# Reshaping an antibody against an ATP-cone domain

The surface this antibody Fv covers on its target, a bacterial ATP-cone domain-containing protein, is mostly helical. Aromatic and aliphatic side chains lie among several acidic ones, and a loop and a strand complete the site.

Target sequence: MKKVIKRKGYEEEFNPEKIKIALEKASRDAGETQIFRIVEDVSRIALEFCEDKEIIDSQDIREVILSYLQDKYPKVYQAWIDYDKNIKNK

Starting binder: VH: QVQLKQSGPGLVAPSQSLSITCTVSGFTMTIYEVSWVRQPPGKGLEWLGVIQLMGGTNYNSALKSRLTISKDNSKSQVFLKMNSLQSEDTARYYCASMKFGDHYLKYWGQGTSVTVSA VL: DVLMTQSPLSLPVSLGDQASISCRSSQSLLDSKGNNLLEWYLQKPGQSPKLLIYKASNRASGVPNRFSGSGSGTDFTLKISRVEAEDLGVYYCFQSLRSPHTFGGGTKLEIK

All structures and changes in binding described here come from computation, not experiment. Numbering is sequential along each chain and follows no antibody scheme. Binder residues are marked heavy or light, and all others belong to the target.

At the start, CDR-H1 reaches target Glu48, Phe49 and the helix bearing Ser67, Tyr68 and Asp71. CDR-H2 rests against that same helix. CDR-H3 spans Phe49, Lys53 and the region around Asp60, while CDR-L1 pairs with Asp57.

## 1. Heavy Asp102

It seems that the candidate with glutamate in place of heavy Asp102 binds less strongly, as modelled, than the starting design. Both acids form a salt bridge from CDR-H3 to target Lys53, and the longer glutamate also packs against it. These contacts do not explain the loss. Aspartate stays.

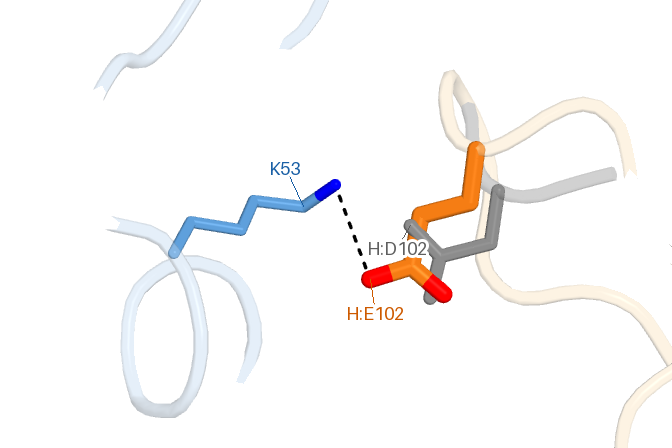
Glutamate (orange, new) in place of heavy Asp102 (gray, old), beside target Lys53 (blue). In every panel, a dashed line is a polar contact in that particular model; the description keeps to bonds found in a majority of the models.

## 2. Heavy Phe27, Thr30 and Phe100

If the heavy chain had leucine in place of Phe27, aspartate in place of Thr30 and isoleucine in place of Phe100, predicted binding would probably be severely compromised. Beforehand, heavy Phe27 grazes Glu48, heavy Thr30 meets Ser67, Tyr68 and Asp71, and heavy Phe100 covers Phe49, Asp60, Glu63 and Val64. The candidate cannot be placed reliably and is dropped. Repulsion between the new aspartate and target Asp71 is plausible, but no replacement can be singled out.

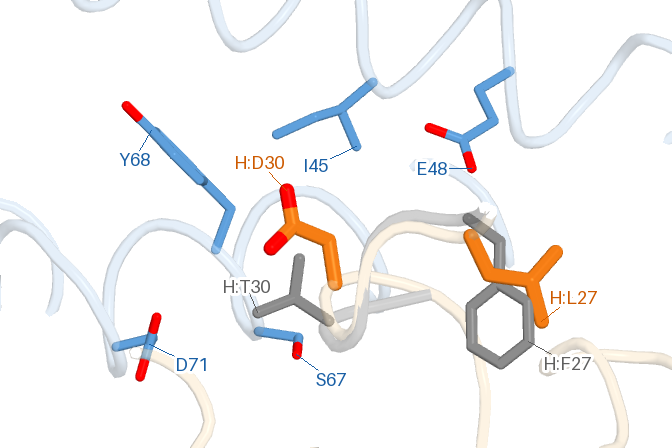
Aspartate in place of heavy Thr30 and leucine in place of heavy Phe27, laid onto the earlier pose near target Ile45, Glu48, Tyr68 and Asp71.

## 3. Heavy Thr30

With phenylalanine in place of heavy Thr30, the binder may well bind more avidly, according to the prediction. This CDR-H1 position keeps its packing partners and its backbone hydrogen bond to Ser67, and now also reaches Ile45 and Lys72. Hydrogen bonds are lost from heavy Thr28 to Glu48, heavy Leu53 to Ser67 and heavy Asn73 to Asp71, so the added nonpolar burial presumably outweighs them. This candidate becomes the running best.

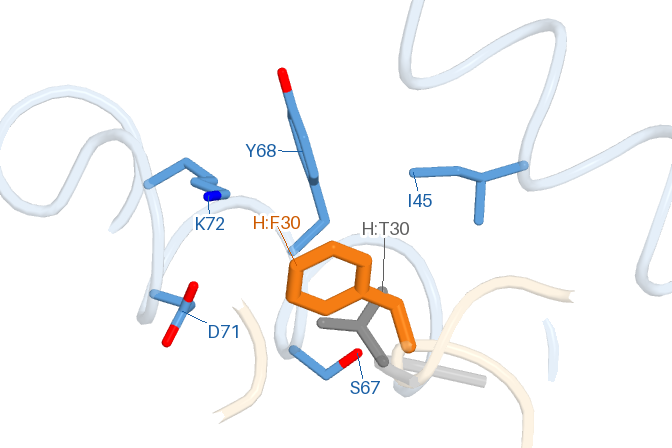
Phenylalanine in place of heavy Thr30, with target Ile45, Ser67, Tyr68, Asp71 and Lys72.

## 4. Heavy Phe30

Given tyrosine in place of heavy Phe30, the candidate is expected to roughly equal the running best. The ring keeps the same neighbours and gains a hydrogen bond to Asp71. Polar groups must give up water to pair, which may cancel the benefit. Phenylalanine stays.

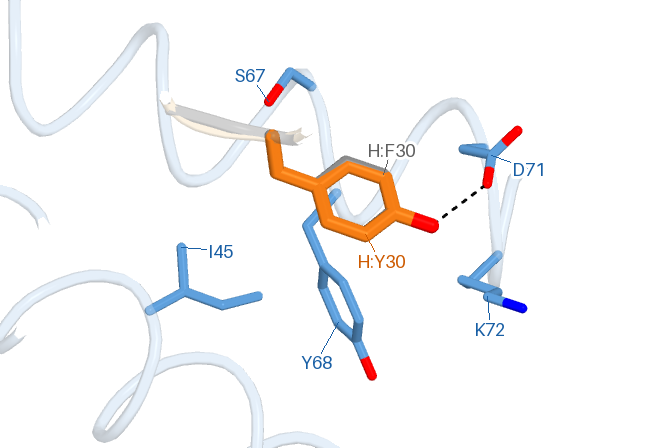
Tyrosine in place of heavy Phe30, with target Ile45, Ser67, Tyr68, Asp71 and Lys72.

## 5. Heavy Leu53

The predicted consequence of proline in place of heavy Leu53 is greatly weakened binding. Leucine lies against Glu63, Val64 and Ser67, whereas the proline candidate yields no trustworthy complex. Proline is shorter, restricts the backbone and lacks an amide hydrogen, so it may both remove packing and distort CDR-H2. Leucine is kept.

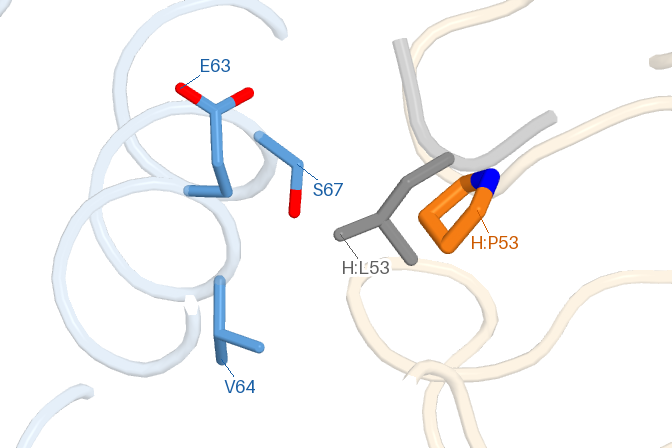
Proline in place of heavy Leu53, laid onto the earlier pose beside target Glu63, Val64 and Ser67.

## 6. Heavy Met54, Met98 and Phe100

With leucine in place of heavy Met54, glutamate in place of heavy Met98 and histidine in place of heavy Phe100, computed affinity increases over the running best. Heavy Leu54 holds on to Leu66, Ser67 and Gln70 but loses methionine's reach to Tyr77. Neither residue at heavy position 98 touches the target steadily.

Heavy His100 gives up Phe49 and a backbone hydrogen bond to Lys53, still packs against Asp60 and Glu63, and adds a hydrogen bond to Glu63. A polar ring plausibly suits this acidic patch, although the credit cannot be divided. All three replacements are carried forward.

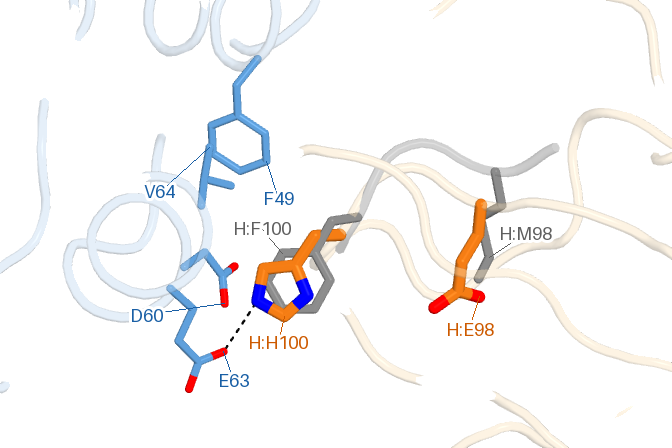
Histidine in place of heavy Phe100 and glutamate in place of heavy Met98, with target Phe49, Asp60, Glu63 and Val64.

## 7. Heavy Thr28

It seems that the candidate with lysine in place of heavy Thr28 binds, in the model, about as strongly as the running best. Threonine only brushes Glu48, while lysine forms a salt bridge with it. Heavy Phe27 and heavy Ile31 gain Ile45, and the latter leaves Val64. The bridge may be too exposed to water to add much, and threonine stays.

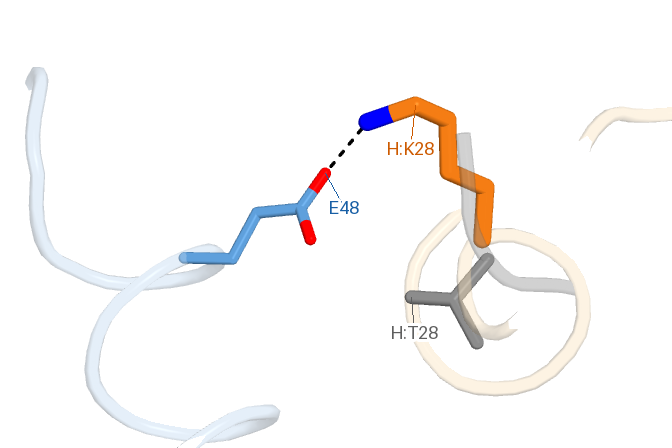
Lysine in place of heavy Thr28, beside target Glu48.

## 8. Heavy Phe30 and Leu53, light Lys33

If arginine were put in place of heavy Phe30, tyrosine in place of heavy Leu53 and arginine in place of light Lys33, modelled binding would probably suffer greatly. The original heavy residues pack along the helix from Val64 to Lys72, and the lysine pairs with Asp57. No dependable arrangement emerges for the candidate, so misplaced charge or excess bulk is only a guess. It is set aside.

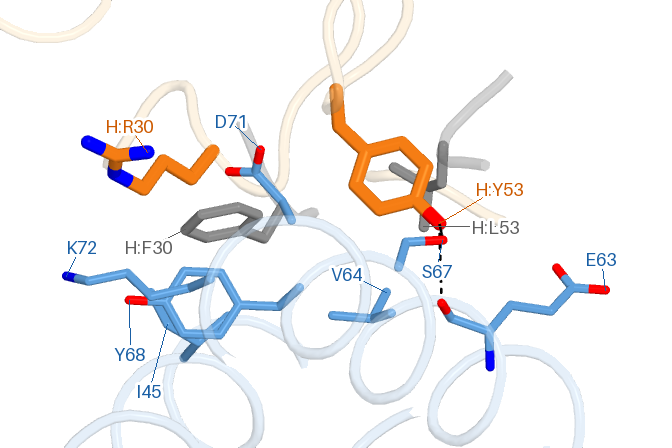
Arginine in place of heavy Phe30 and tyrosine in place of heavy Leu53, with target Val64, Ser67, Tyr68, Asp71 and Lys72.

## 9. Heavy Phe30

With tyrosine in place of heavy Phe30, now in the updated running best, the binder may well bind just as before, the prediction suggests. Tyrosine adds a hydrogen bond to Asp71 and a backbone one to Ser67, but loses packing against Lys72. Again the hydroxyl brings no evident advantage, and phenylalanine remains.

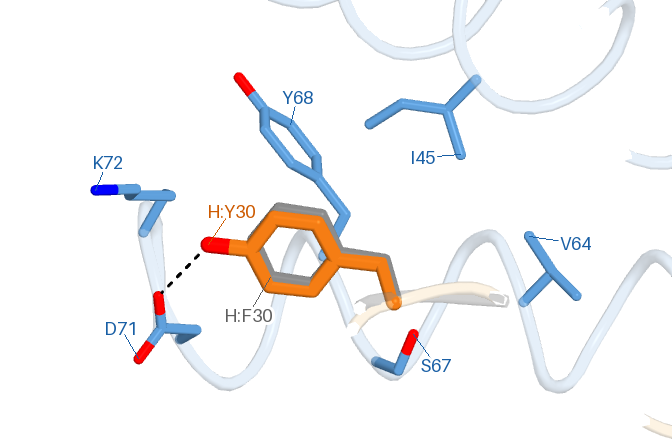
Tyrosine in place of heavy Phe30, with target Ile45, Ser67, Tyr68, Asp71 and Lys72.

## 10. Heavy Met29, Leu54 and Gly101

Given histidine in place of heavy Met29, valine in place of heavy Leu54 and histidine in place of heavy Gly101, the candidate is expected to fall far short of the running best. Beforehand, the methionine has no lasting target contact, the leucine covers Leu66, Ser67 and Gln70, and the glycine skims Asp60. The new complex is too uncertain to read. Valine may be too short, or either histidine may disturb its loop. None is kept.

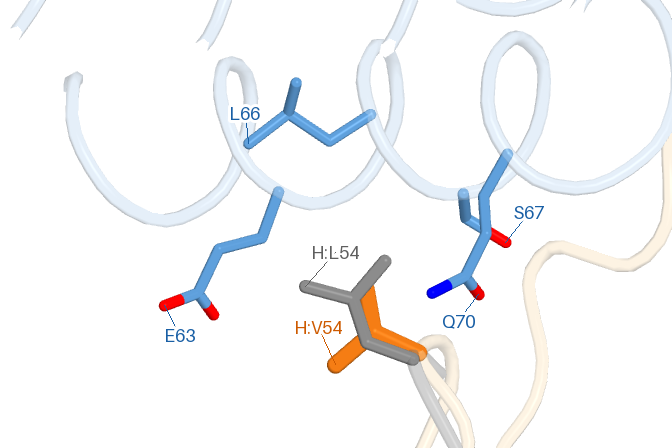
Valine in place of heavy Leu54, laid onto the earlier pose near target Glu63, Leu66, Ser67 and Gln70.

## 11. Heavy Leu53 and Leu54, light Lys33

The computed consequence of glycine in place of heavy Leu53, phenylalanine in place of heavy Leu54 and methionine in place of light Lys33 is much weaker binding. Both CDR-H2 positions gain backbone hydrogen bonds to Ser67, but their packing against Val64, Leu66 and Gln70 disappears. Uncharged methionine cannot keep the salt bridge to Asp57, and heavy Lys99 loses one to Asp52. New hydrogen bonds here and elsewhere apparently fail to repay these losses. The running best stands.

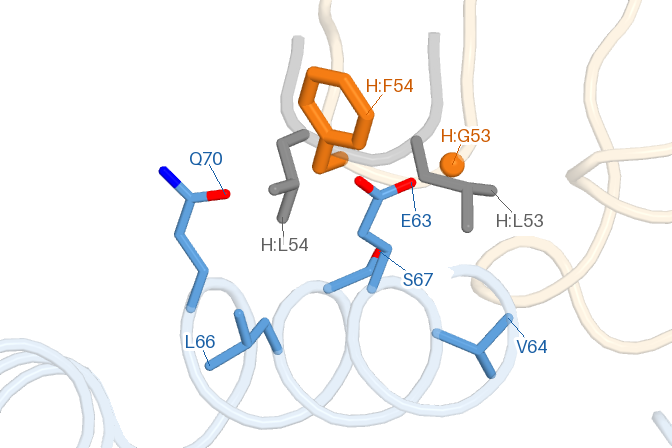
Phenylalanine in place of heavy Leu54 and glycine in place of heavy Leu53, with target Val64, Leu66, Ser67 and Gln70.

## 12. Heavy Leu53 and His100, light Lys33

With proline in place of heavy Leu53, asparagine in place of heavy His100 and histidine in place of light Lys33, predicted affinity decreases. Proline trades packing against Val64 and Ser67 for a backbone hydrogen bond to Ser67. Asparagine bonds to Glu63 and the backbone of Asp60 but lacks the ring's packing, and the salt bridge to Asp57 becomes a hydrogen bond. A looser fit may be responsible, and the candidate is dropped.

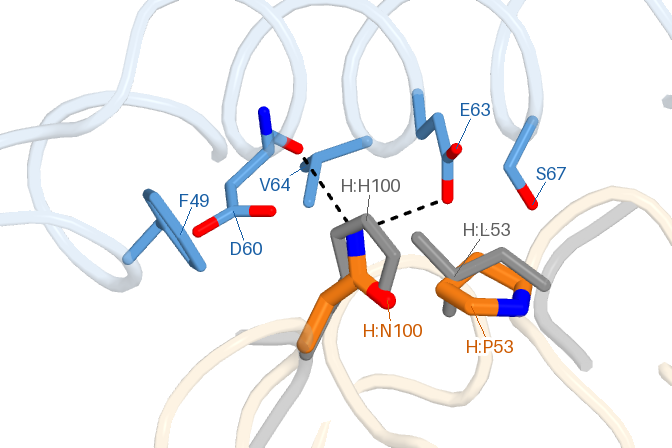
Asparagine in place of heavy His100 and proline in place of heavy Leu53, with target Asp60, Glu63, Val64 and Ser67.

## 13. Heavy Thr28

It seems that tyrosine in place of heavy Thr28 leaves predicted binding about level with the running best. The ring turns a glancing touch on Glu48 into packing, while heavy Ile31 exchanges Val64 for Ile45. As with lysine, closer contact with Glu48 appears to matter little. Threonine stays.

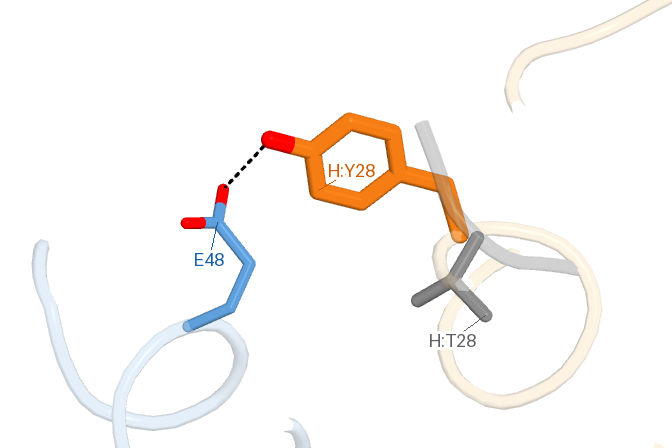
Tyrosine in place of heavy Thr28, beside target Glu48.

## 14. Heavy Phe30

If leucine were put in place of heavy Phe30, computed binding would probably be essentially untouched. Leucine keeps Tyr68 and Asp71 and makes a backbone hydrogen bond to Ser67, but misses Ile45 and Lys72. Heavy Asn73 regains its bond to Asp71. Hydrophobic bulk against Tyr68 may therefore matter more than the ring's full reach. Phenylalanine is retained.

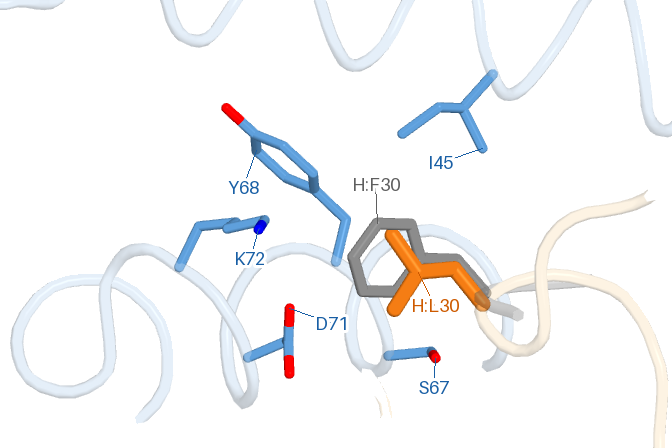
Leucine in place of heavy Phe30, with target Ile45, Ser67, Tyr68, Asp71 and Lys72.

## 15. Heavy Phe30, His100 and Gly101

With arginine in place of heavy Phe30, tyrosine in place of heavy His100 and asparagine in place of heavy Gly101, the modelled binder may well bind far less avidly. Arginine forms a salt bridge with Asp71 but brings positive charge close to Lys72 and loses Ile45 and Ser67. Tyrosine adds packing against Val64 while forfeiting the hydrogen bond to Glu63, and asparagine bonds to Asp60, which glycine hardly touches. Repulsion and lost contacts may together outweigh the gains. None is carried forward.

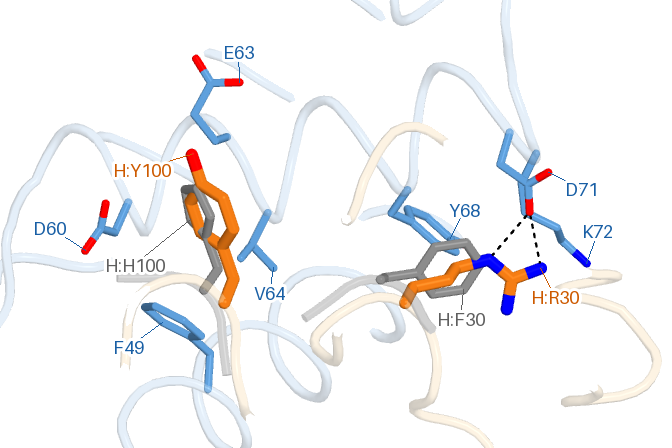
Arginine in place of heavy Phe30 and tyrosine in place of heavy His100, with target Asp60, Glu63, Tyr68, Asp71 and Lys72.

## 16. Heavy Met29

Given leucine in place of heavy Met29, the candidate is expected to surpass the running best. Neither side chain contacts the target steadily. Heavy Ile31 takes over Ile45 from heavy Phe30 and leaves Val64, while heavy Lys99 loses a hydrogen bond to the backbone of Glu48. These shifts do not explain the gain, though leucine may settle CDR-H1 from within. This candidate becomes the running best.

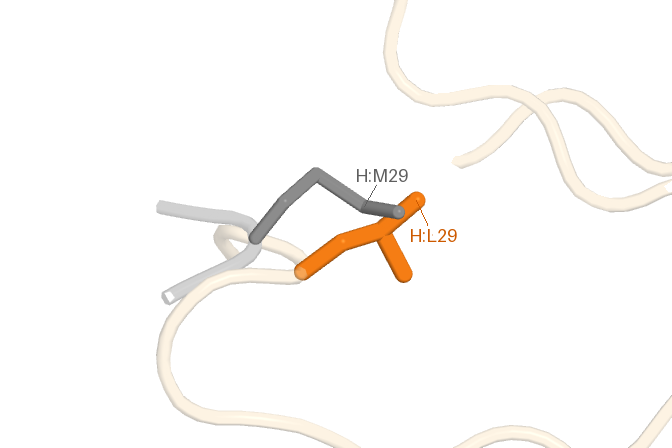
Leucine in place of heavy Met29, with no target residue near enough to be drawn.

## 17. Light Lys33

With asparagine in place of light Lys33, predicted affinity is roughly maintained. The salt bridge to Asp57 vanishes and no stable contact replaces it, suggesting that this pair contributes little. Lysine stays.

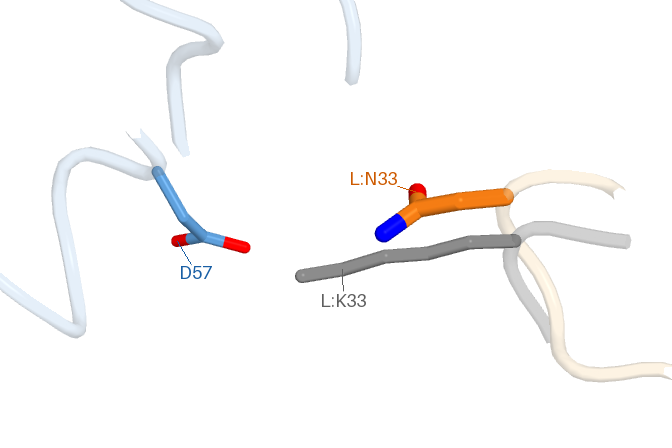
Asparagine in place of light Lys33, with target Asp57.

## The resulting design

Candidate 16 is the overall best and is predicted to bind far better than the start. Its replacements are heavy Leu29, heavy Phe30, heavy Leu54, heavy Glu98 and heavy His100.

Final binder: VH: QVQLKQSGPGLVAPSQSLSITCTVSGFTLFIYEVSWVRQPPGKGLEWLGVIQLLGGTNYNSALKSRLTISKDNSKSQVFLKMNSLQSEDTARYYCASEKHGDHYLKYWGQGTSVTVSA VL: DVLMTQSPLSLPVSLGDQASISCRSSQSLLDSKGNNLLEWYLQKPGQSPKLLIYKASNRASGVPNRFSGSGSGTDFTLKISRVEAEDLGVYYCFQSLRSPHTFGGGTKLEIK

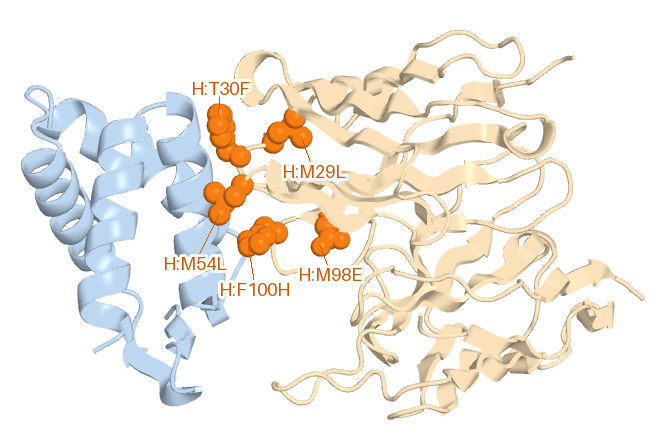
The whole final complex, with the target pale blue, the binder pale orange and side chains that differ from the start as orange spheres.

## What this target wants

The predictions favor hydrophobic heavy-chain residues along the target helix. Heavy position 30 suits a sizeable uncharged side chain against Tyr68, with phenylalanine, tyrosine and leucine faring alike. Leucines serve at heavy positions 53 and 54, covering Glu63, Val64, Leu66, Ser67 and Gln70. Leucine is also favored at heavy position 29, despite making no steady target contact.

In CDR-H3, histidine at heavy position 100 both packs and hydrogen-bonds at the acidic patch, though its benefit appears only alongside other replacements. Aspartate is preferred to glutamate at heavy position 102, opposite Lys53. Heavy Ile31 and heavy Lys99 cover Phe49, but alternatives there are untested.

The predictions discourage proline at heavy position 53. Less certainly, because the replacements come in groups, they discourage charge at heavy position 30, loss of CDR-H2 packing and larger residues in place of heavy Gly101. Salt bridges from heavy position 28 or light position 33 make little predicted difference, so a new polar contact is a poor reason to give up close packing.